The target is phosphoribosyl-AMP cyclohydrolase: MDKTIDDIDFEKSGGLVPVIVQDANTKEVLTLAYSNRESLELAKKTRKSWFYSRSRNKLWMKGEESGNTQEIKEILVDCDSDAIIYLVEPSGPACHTGERVCFHNELK

The starting antibody Fv, numbered sequentially along each chain (H: for heavy, L: for light, no prefix for target residues), is: VH: QVQLVQSGAEVKKPGASVKVSCKAFGYILSDYSMHWVRQAPGQGLEWVGWIFKRYGVTKYAQKFQGRVTMTRDTSISTAYMELSRLRSDDTAVYYCARDSDNDDNFIMDVWGQGTMVTVSS VL: DIQMTQSPSSVSASVGDRVTIACRASQDISNYLNWYQQRPGKAPQLLIYAADNLQSGVPSRFSGSGSGTDFTLTINSLQPEDFATYYCQQDRQLPLTFGGGTKLEIK

Predicted structure:
Amino acid sequence: MDKTIDDIDFEKSGGLVPVIVQDANTKEVLTLAYSNRESLELAKKTRKSWFYSRSRNKLWMKGEESGNTQEIKEILVDCDSDAIIYLVEPSGPACHTGERVCFHNELK
Amino acid sequence: QVQLVQSGAEVKKPGASVKVSCKAFGYILSDYSMHWVRQAPGQGLEWVGWIFKRYGVTKYAQKFQGRVTMTRDTSISTAYMELSRLRSDDTAVYYCARDSDNDDNFIMDVWGQGTMVTVSS
Amino acid sequence: DIQMTQSPSSVSASVGDRVTIACRASQDISNYLNWYQQRPGKAPQLLIYAADNLQSGVPSRFSGSGSGTDFTLTINSLQPEDFATYYCQQDRQLPLTFGGGTKLEIK
Repeated sequence: MDKTIDDIDFEKSGGLVPVIVQDANTKEVLTLAYSNRESLELAKKTRKSWFYSRSRNKLWMKGEESGNTQEIKEILVDCDSDAIIYLVEPSGPACHTGERVCFHNELK
Repeated sequence: QVQLVQSGAEVKKPGASVKVSCKAFGYILSDYSMHWVRQAPGQGLEWVGWIFKRYGVTKYAQKFQGRVTMTRDTSISTAYMELSRLRSDDTAVYYCARDSDNDDNFIMDVWGQGTMVTVSS
Repeated sequence: DIQMTQSPSSVSASVGDRVTIACRASQDISNYLNWYQQRPGKAPQLLIYAADNLQSGVPSRFSGSGSGTDFTLTINSLQPEDFATYYCQQDRQLPLTFGGGTKLEIK
């Protein structure tokens, strides 16, 4: 069933929902970040990955300064409406370290 | 009826700043994004930037980055565009235009009448 | 940035004629294309959005077509009030960009 922003359960985690960023073509998981309602509204409007940083207490857009933006092709919502996937076409590395994906270290 | 009414013509010297106002009627200003578009005499339309709804996130065309500031005062239903360090090639009519507030597009469905800004020595 | 190219830059036509104006995007913009009319001394007005949807209040003699990179505005049975400059504009992404305009002159 289709969902709207009003269906998203931001209250479960103190106003934020986790957002998985996934490459729309390769299906690789690029990163995990968090969104409040405002960053999700911006993401829908601009088709760019917008997030909320709890540590910096502000909105941010991936690639805003570097140019490594992420074009959103589809926004998926889980069954409980408490987690989101951005299916994106990235224009560069997803990780601030320069790696293509943030999940490149193995837990042993 | 939905309407945007802009401030009057301005004459400025190079190096000065100008602040153009755009008053909204017939709708709640903060429910819609606002674009600013300019048109030099005899020339086409050029997008300057926009301000997103009540949240106030702005994006500007690269050539204006660092010289333009878009703000608004929702208590008087008025949006503003301020352009600093004016040059003669900033001479243009400046329009405000309301975004239709559709999800993934930027349709400018209502336009102000325009404000002529002339920059001359 | 996405560049928009309009052609012709001007066209002369008679009342009753059928006129077409072309707009080309530098990359695929799907149907994210709007058309505006600007009469002399006036602000632009929205004519068509999403390539082929007629804005409320716009006469049915106006129509839009195209997808991807190539778009067309058509005016059937040209009227005297259609003397204006027409602009296409992509809204696929920021920054928004306009075509250079097509000035329609009535013979």

All structures and effects on binding here are computed predictions, not measurements.

Should we expect H:W50G to boost binding?

Prediction: No, expect a steep decline. In the parent, the best design so far, this CDR-H2 tryptophan rests against the target's K45. With glycine, the antibody can no longer be placed reliably. Losing the ring probably leaves a cavity and may loosen the loop, and H:W50 stays.

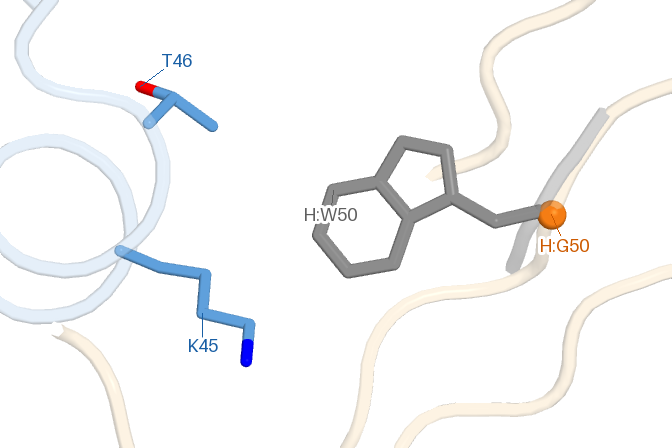
H:W50G laid onto the parent's pose near K45 and T46, with the old side chain gray, the new residue orange and target residues blue. The close-ups each come from a single predicted structure, whose polar contacts are dashed; the text goes by what most predictions agree on, which may be fewer bonds.

Is predicted binding enhanced by H:Y55N?

Prediction: No, it is greatly diminished. The CDR-H2 tyrosine lies against E38 and E41 and hydrogen bonds to E41, whereas the variant has no dependable pose. Asparagine can still form hydrogen bonds, so the missing aromatic surface is the likelier problem. The parent stands.

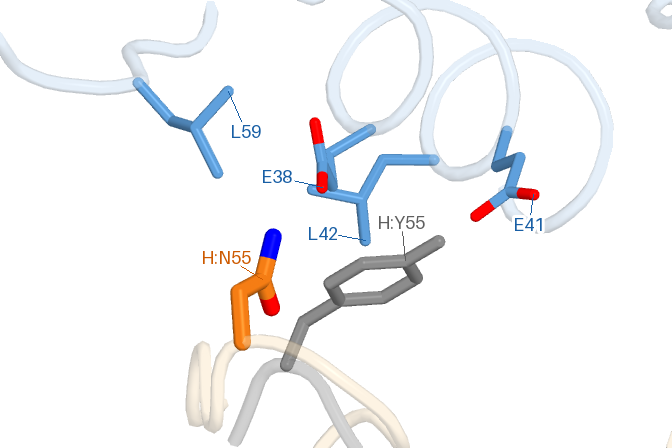
H:Y55N with E38, E41, L42 and L59.

Can we order H:D104E without expecting to lose binding?

Prediction: Yes, binding should hold steady. This CDR-H3 residue stops packing against R47 but keeps a backbone hydrogen bond to it. Preserving that bond and the negative charge may be enough, but the mutation is not carried forward.

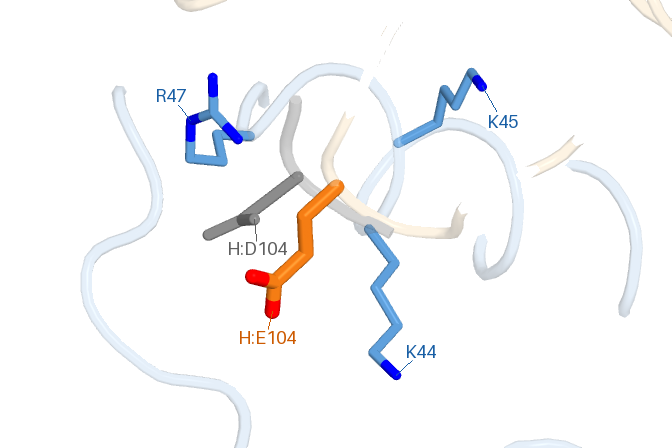
H:D104E with K44, K45 and R47.

For predicted binding, is H:Y55F an upgrade or a downgrade?

Prediction: Neither; a sideways move. Without its hydroxyl, the ring loses touch with E41 but still leans on E38. Set beside the asparagine result, this suggests that the ring matters more than the hydrogen bond. The parent is unchanged.

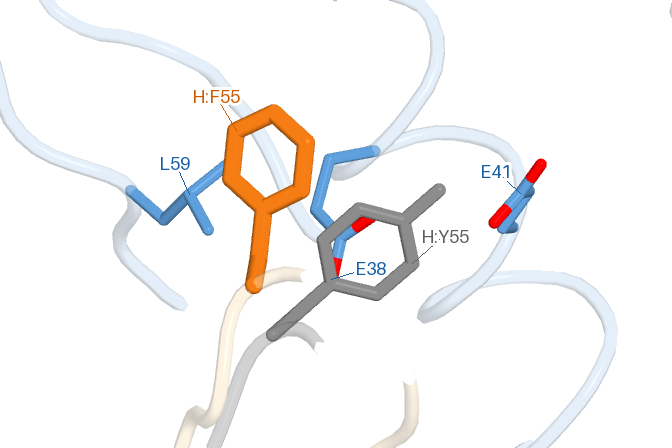
H:Y55F with E38, E41 and L59.

How does predicted affinity change with H:Y55F + H:N105Y?

Prediction: It rises, and the double mutant becomes the parent. H:F55 gives up E41, packs against Y52 and L59 as well as E38, and makes a backbone hydrogen bond with E38. In CDR-H3, H:Y105 keeps the backbone hydrogen bond that asparagine made with K45.

Their neighbours shift too. H:W50 reaches L42, H:V57 reaches L59, and H:F52 trades K45 for E38, while H:D103 loses its salt bridge to K44 and H:D104 its backbone bond to R47. Better coverage of the target's hydrophobic side chains plausibly outweighs these losses. Since H:Y55F alone is neutral, the gain seems to need H:N105Y, either by itself or through the pairing.

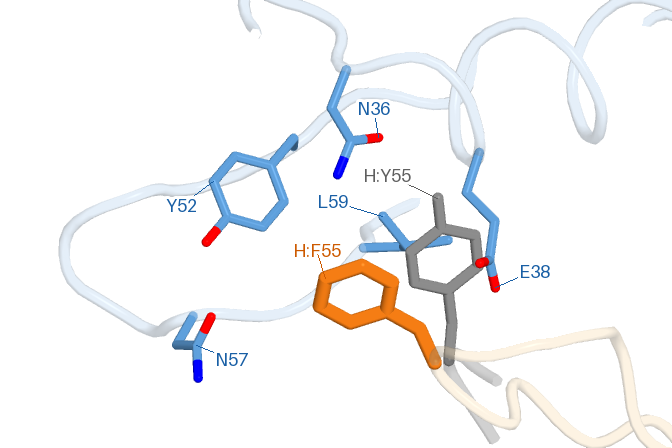
H:Y55F with N36, E38, Y52, N57 and L59, the old binder laid onto the new pose.

Should we expect H:R54S to boost binding?

Prediction: Yes, a boost is likely, and serine is carried forward. The CDR-H2 arginine makes a backbone hydrogen bond with E38, which serine only grazes. Elsewhere, H:F52 gains contact with L59 and H:D103 loses its backbone bond to K45. A positive charge near a glutamate looks attractive, but this arginine forms no salt bridge, and a smaller residue may let the loop settle better.

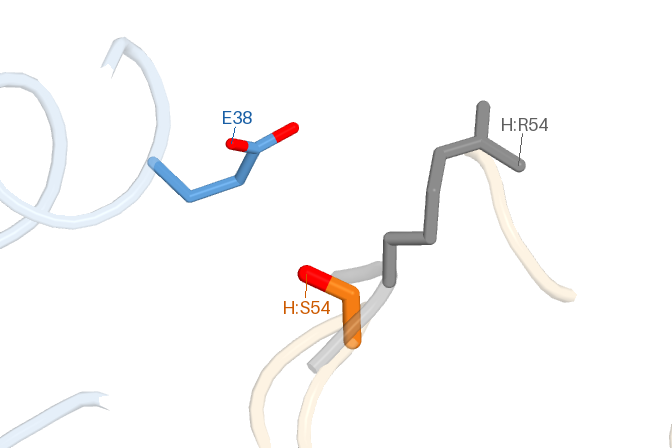
H:R54S with E38.

Is modelled binding enhanced by L:Y32Q?

Prediction: No, it is essentially unaltered. Tyrosine and glutamine both merely brush R47 from CDR-L1, so there is apparently little to lose. The salt bridge from L:R92 to E71 also disappears without evident cost. The parent keeps its tyrosine.

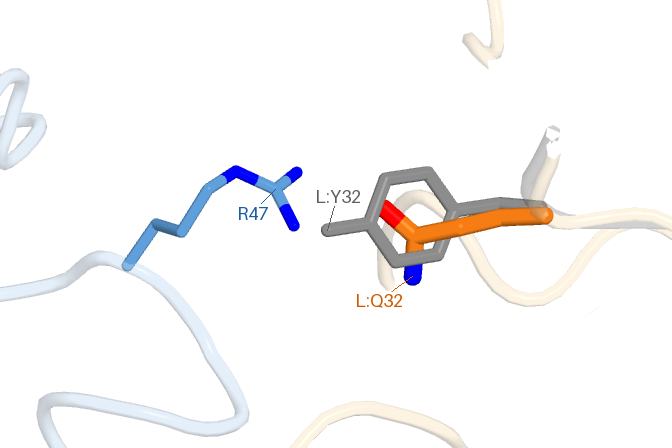
L:Y32Q with R47.

Can we order H:S54I without expecting to lose binding?

Prediction: No, binding likely drops sharply. Serine sits at the fringe of E38, while the isoleucine variant finds no convincing placement. A branched, hydrophobic side chain may crowd the loop or suit its acidic surroundings poorly. Serine stays.

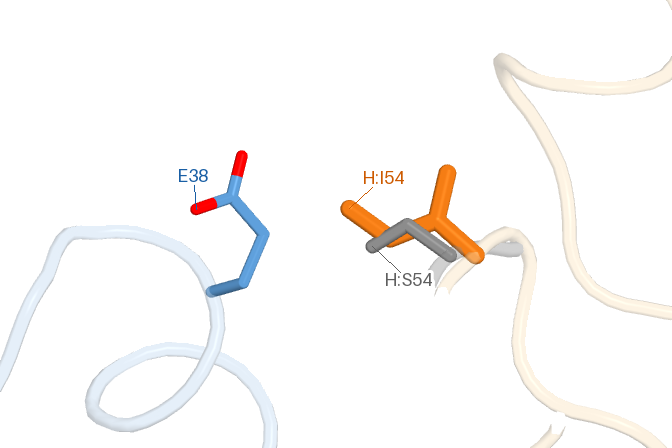
H:S54I with E38.

For predicted binding, is H:D99W + H:D104W an upgrade or a downgrade?

Prediction: A large downgrade, and neither mutation is kept. In the current parent, these CDR-H3 aspartates form salt bridges, H:D99 with K45 and H:D104 with K44. Tryptophans remove both charges and add bulk, which probably explains why the pose becomes uncertain. This round cannot tell us which mutation costs more.

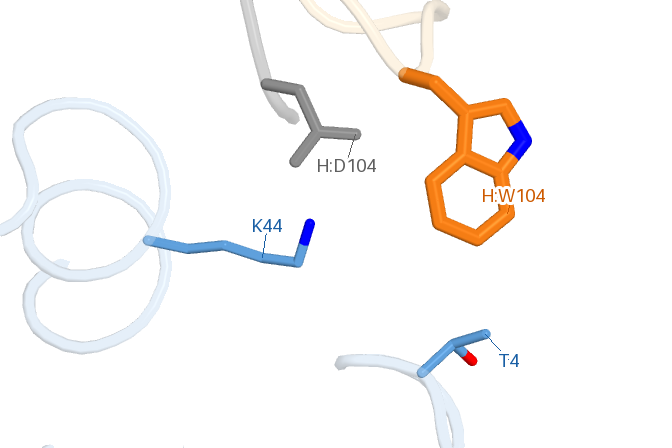
H:D104W laid onto the parent's pose near T4 and K44.

What happens to predicted affinity with H:K53N?

Prediction: It falls steeply. The CDR-H2 lysine forms a salt bridge with E41, and without it no trustworthy complex emerges. Asparagine is shorter and neutral, so it presumably can neither reach the glutamate as well nor balance its charge. Lysine is retained.

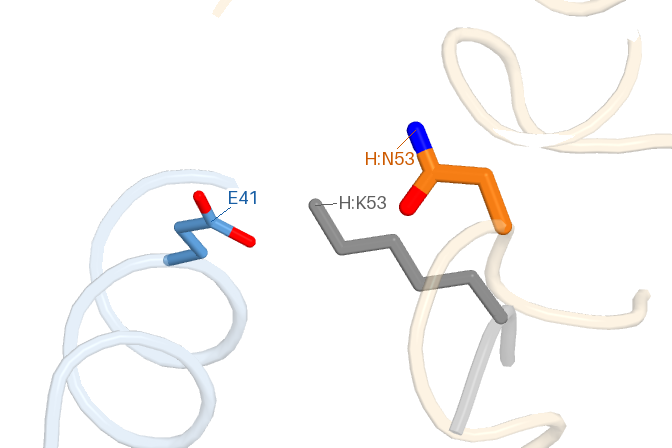
H:K53N with E41.

Should we expect H:S54Y to boost binding?

Prediction: No, expect a decline. Tyrosine packs against E38 where serine hardly reaches it. H:D103 regains its backbone bond to K45, H:F106 meets T46 and L:Y32 settles on R47, but H:F52 loses E38. The added contacts do not explain the decline. With arginine, isoleucine and tyrosine all trailing serine, small size seems to be the preference here, and the parent stands.

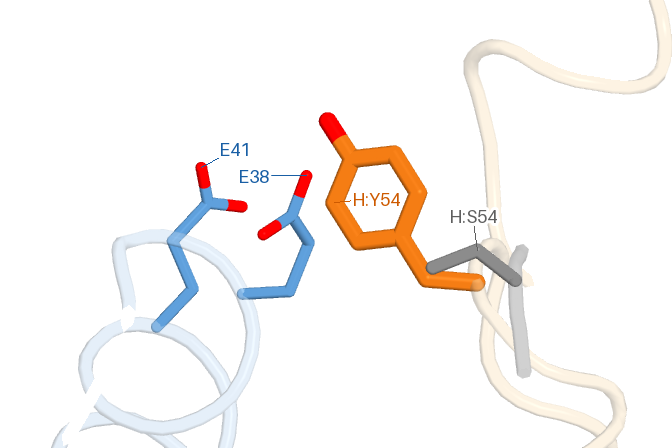
H:S54Y with E38 and E41.

Is predicted binding enhanced by H:D103E?

Prediction: Yes, it is enhanced, and the mutation joins the parent. Aspartate at this CDR-H3 position only rests against K44, whereas glutamate forms a salt bridge with it. The extra methylene probably brings the same charge within better reach of the lysine. Recall that the identical swap at H:D104, in an earlier parent, was neutral.

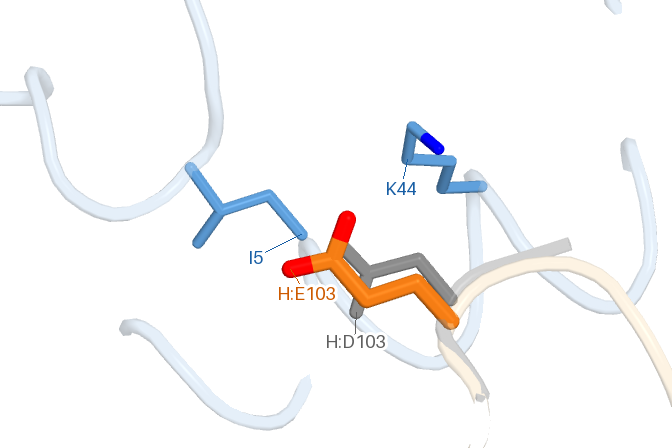
H:D103E with I5 and K44.

Can we order H:V57Y + H:F106R without expecting to lose binding?

Prediction: No, binding likely drops a long way. In the parent, H:V57 of CDR-H2 fits against the target's W50 and L59, and H:F106 of CDR-H3 lies along K45. The variant has no reliable pose to inspect. Tyrosine may be too large for the valine's space, and arginine would put a positive charge beside a lysine, but we cannot separate the two effects. Both are left behind.

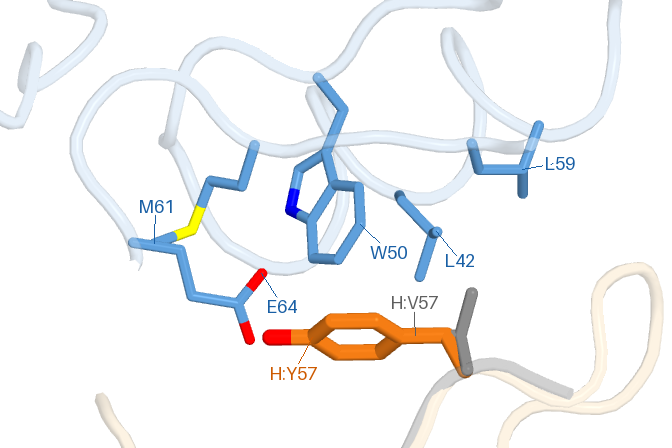
H:V57Y laid onto the parent's pose near the target's L42, W50, L59, M61 and E64.

For modelled binding, is H:F52H + H:F55R an upgrade or a downgrade?

Prediction: A severe downgrade. H:F52 covers E38, L42 and L59, of which histidine keeps only L42. H:F55 covers E38, Y52 and L59, while arginine makes no lasting contact. Together, the polar replacements appear to undo much of the hydrophobic packing, so both phenylalanines remain.

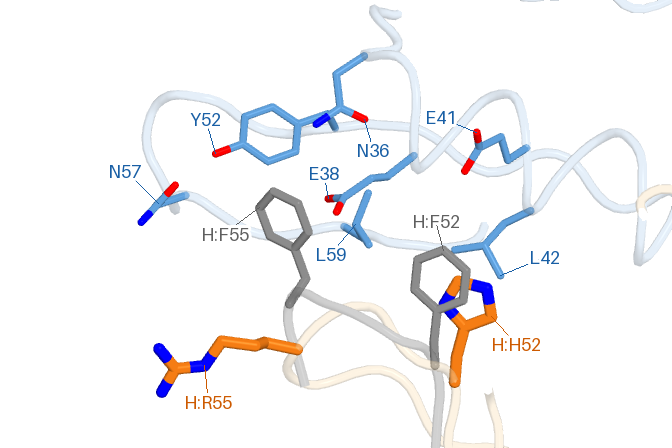
H:F52H + H:F55R with target residues including E38, L42, Y52 and L59.

How does predicted affinity respond to H:S33D?

Prediction: It rises, and this variant becomes the parent. The CDR-H1 serine has no consistent contact with the target, while aspartate just reaches K45. L:Y32 also gains packing against R47. The aspartate makes no salt bridge, so longer-range attraction to the lysine is a plausible but unproven reason.

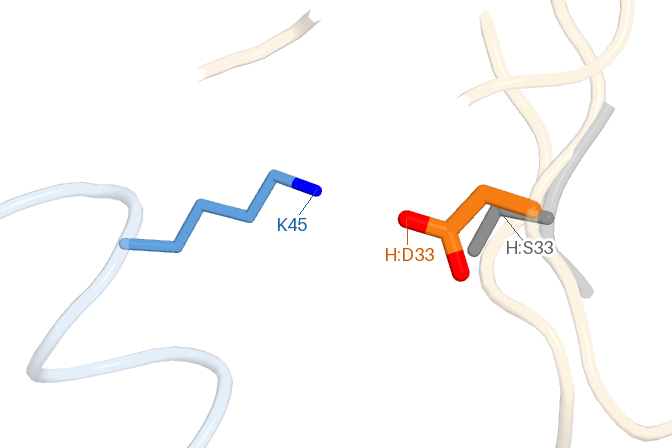
H:S33D with K45.

Should we expect L:D91S to boost binding?

Prediction: No, expect no change. Either side chain at this CDR-L3 position only skims R47, which suggests that the charge contributes little here. The parent keeps aspartate.

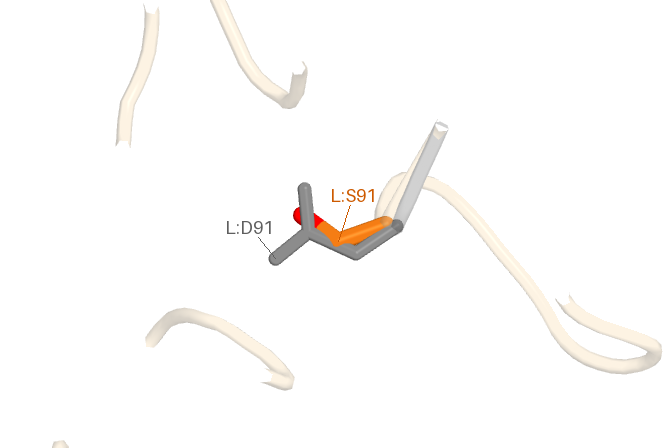
L:D91S, with no target residue close enough to be drawn.

The best design overall carries H:S33D + H:R54S + H:Y55F + H:D103E + H:N105Y. Its interface is modelled with confidence, and its predicted binding is far better than that of the start.

Its sequence is: VH: QVQLVQSGAEVKKPGASVKVSCKAFGYILSDYDMHWVRQAPGQGLEWVGWIFKSFGVTKYAQKFQGRVTMTRDTSISTAYMELSRLRSDDTAVYYCARDSDNEDYFIMDVWGQGTMVTVSS VL: DIQMTQSPSSVSASVGDRVTIACRASQDISNYLNWYQQRPGKAPQLLIYAADNLQSGVPSRFSGSGSGTDFTLTINSLQPEDFATYYCQQDRQLPLTFGGGTKLEIK

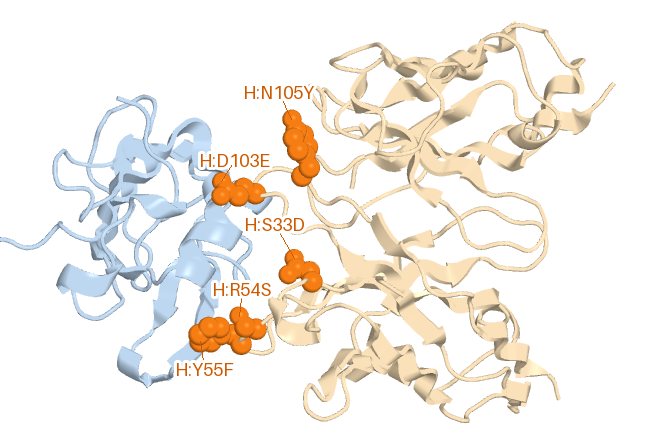
The whole final complex, with the target pale blue, the binder pale orange and the side chains that differ from the start as orange spheres.

So what does this target want from a binder? The predictions favor a hydrophobic CDR-H2 face over L42, W50, Y52 and L59, built from aromatic rings at H:W50, H:F52 and H:F55 and the compact H:V57. Alongside it, they favor a small residue at H:S54 and a positive charge at H:K53 to pair with E41.

Around K44 and K45, they favor acids. H:D99 pairs with K45, with H:D33 close by, and H:D104 and the longer H:E103 pair with K44. H:N102 and H:Y105 add backbone hydrogen bonds with K45, and H:F106 covers K45 and T46. The light chain meets R47 and E71 and tolerates both mutations tried there.

The predictions argue against stripping the ring from H:W50 or H:F55, enlarging H:S54, or neutralizing H:K53. On the less specific evidence of paired mutations, they also discourage making the CDR-H2 phenylalanines polar, replacing the CDR-H3 acids with bulky rings, and enlarging H:V57 while placing a positive charge beside K45.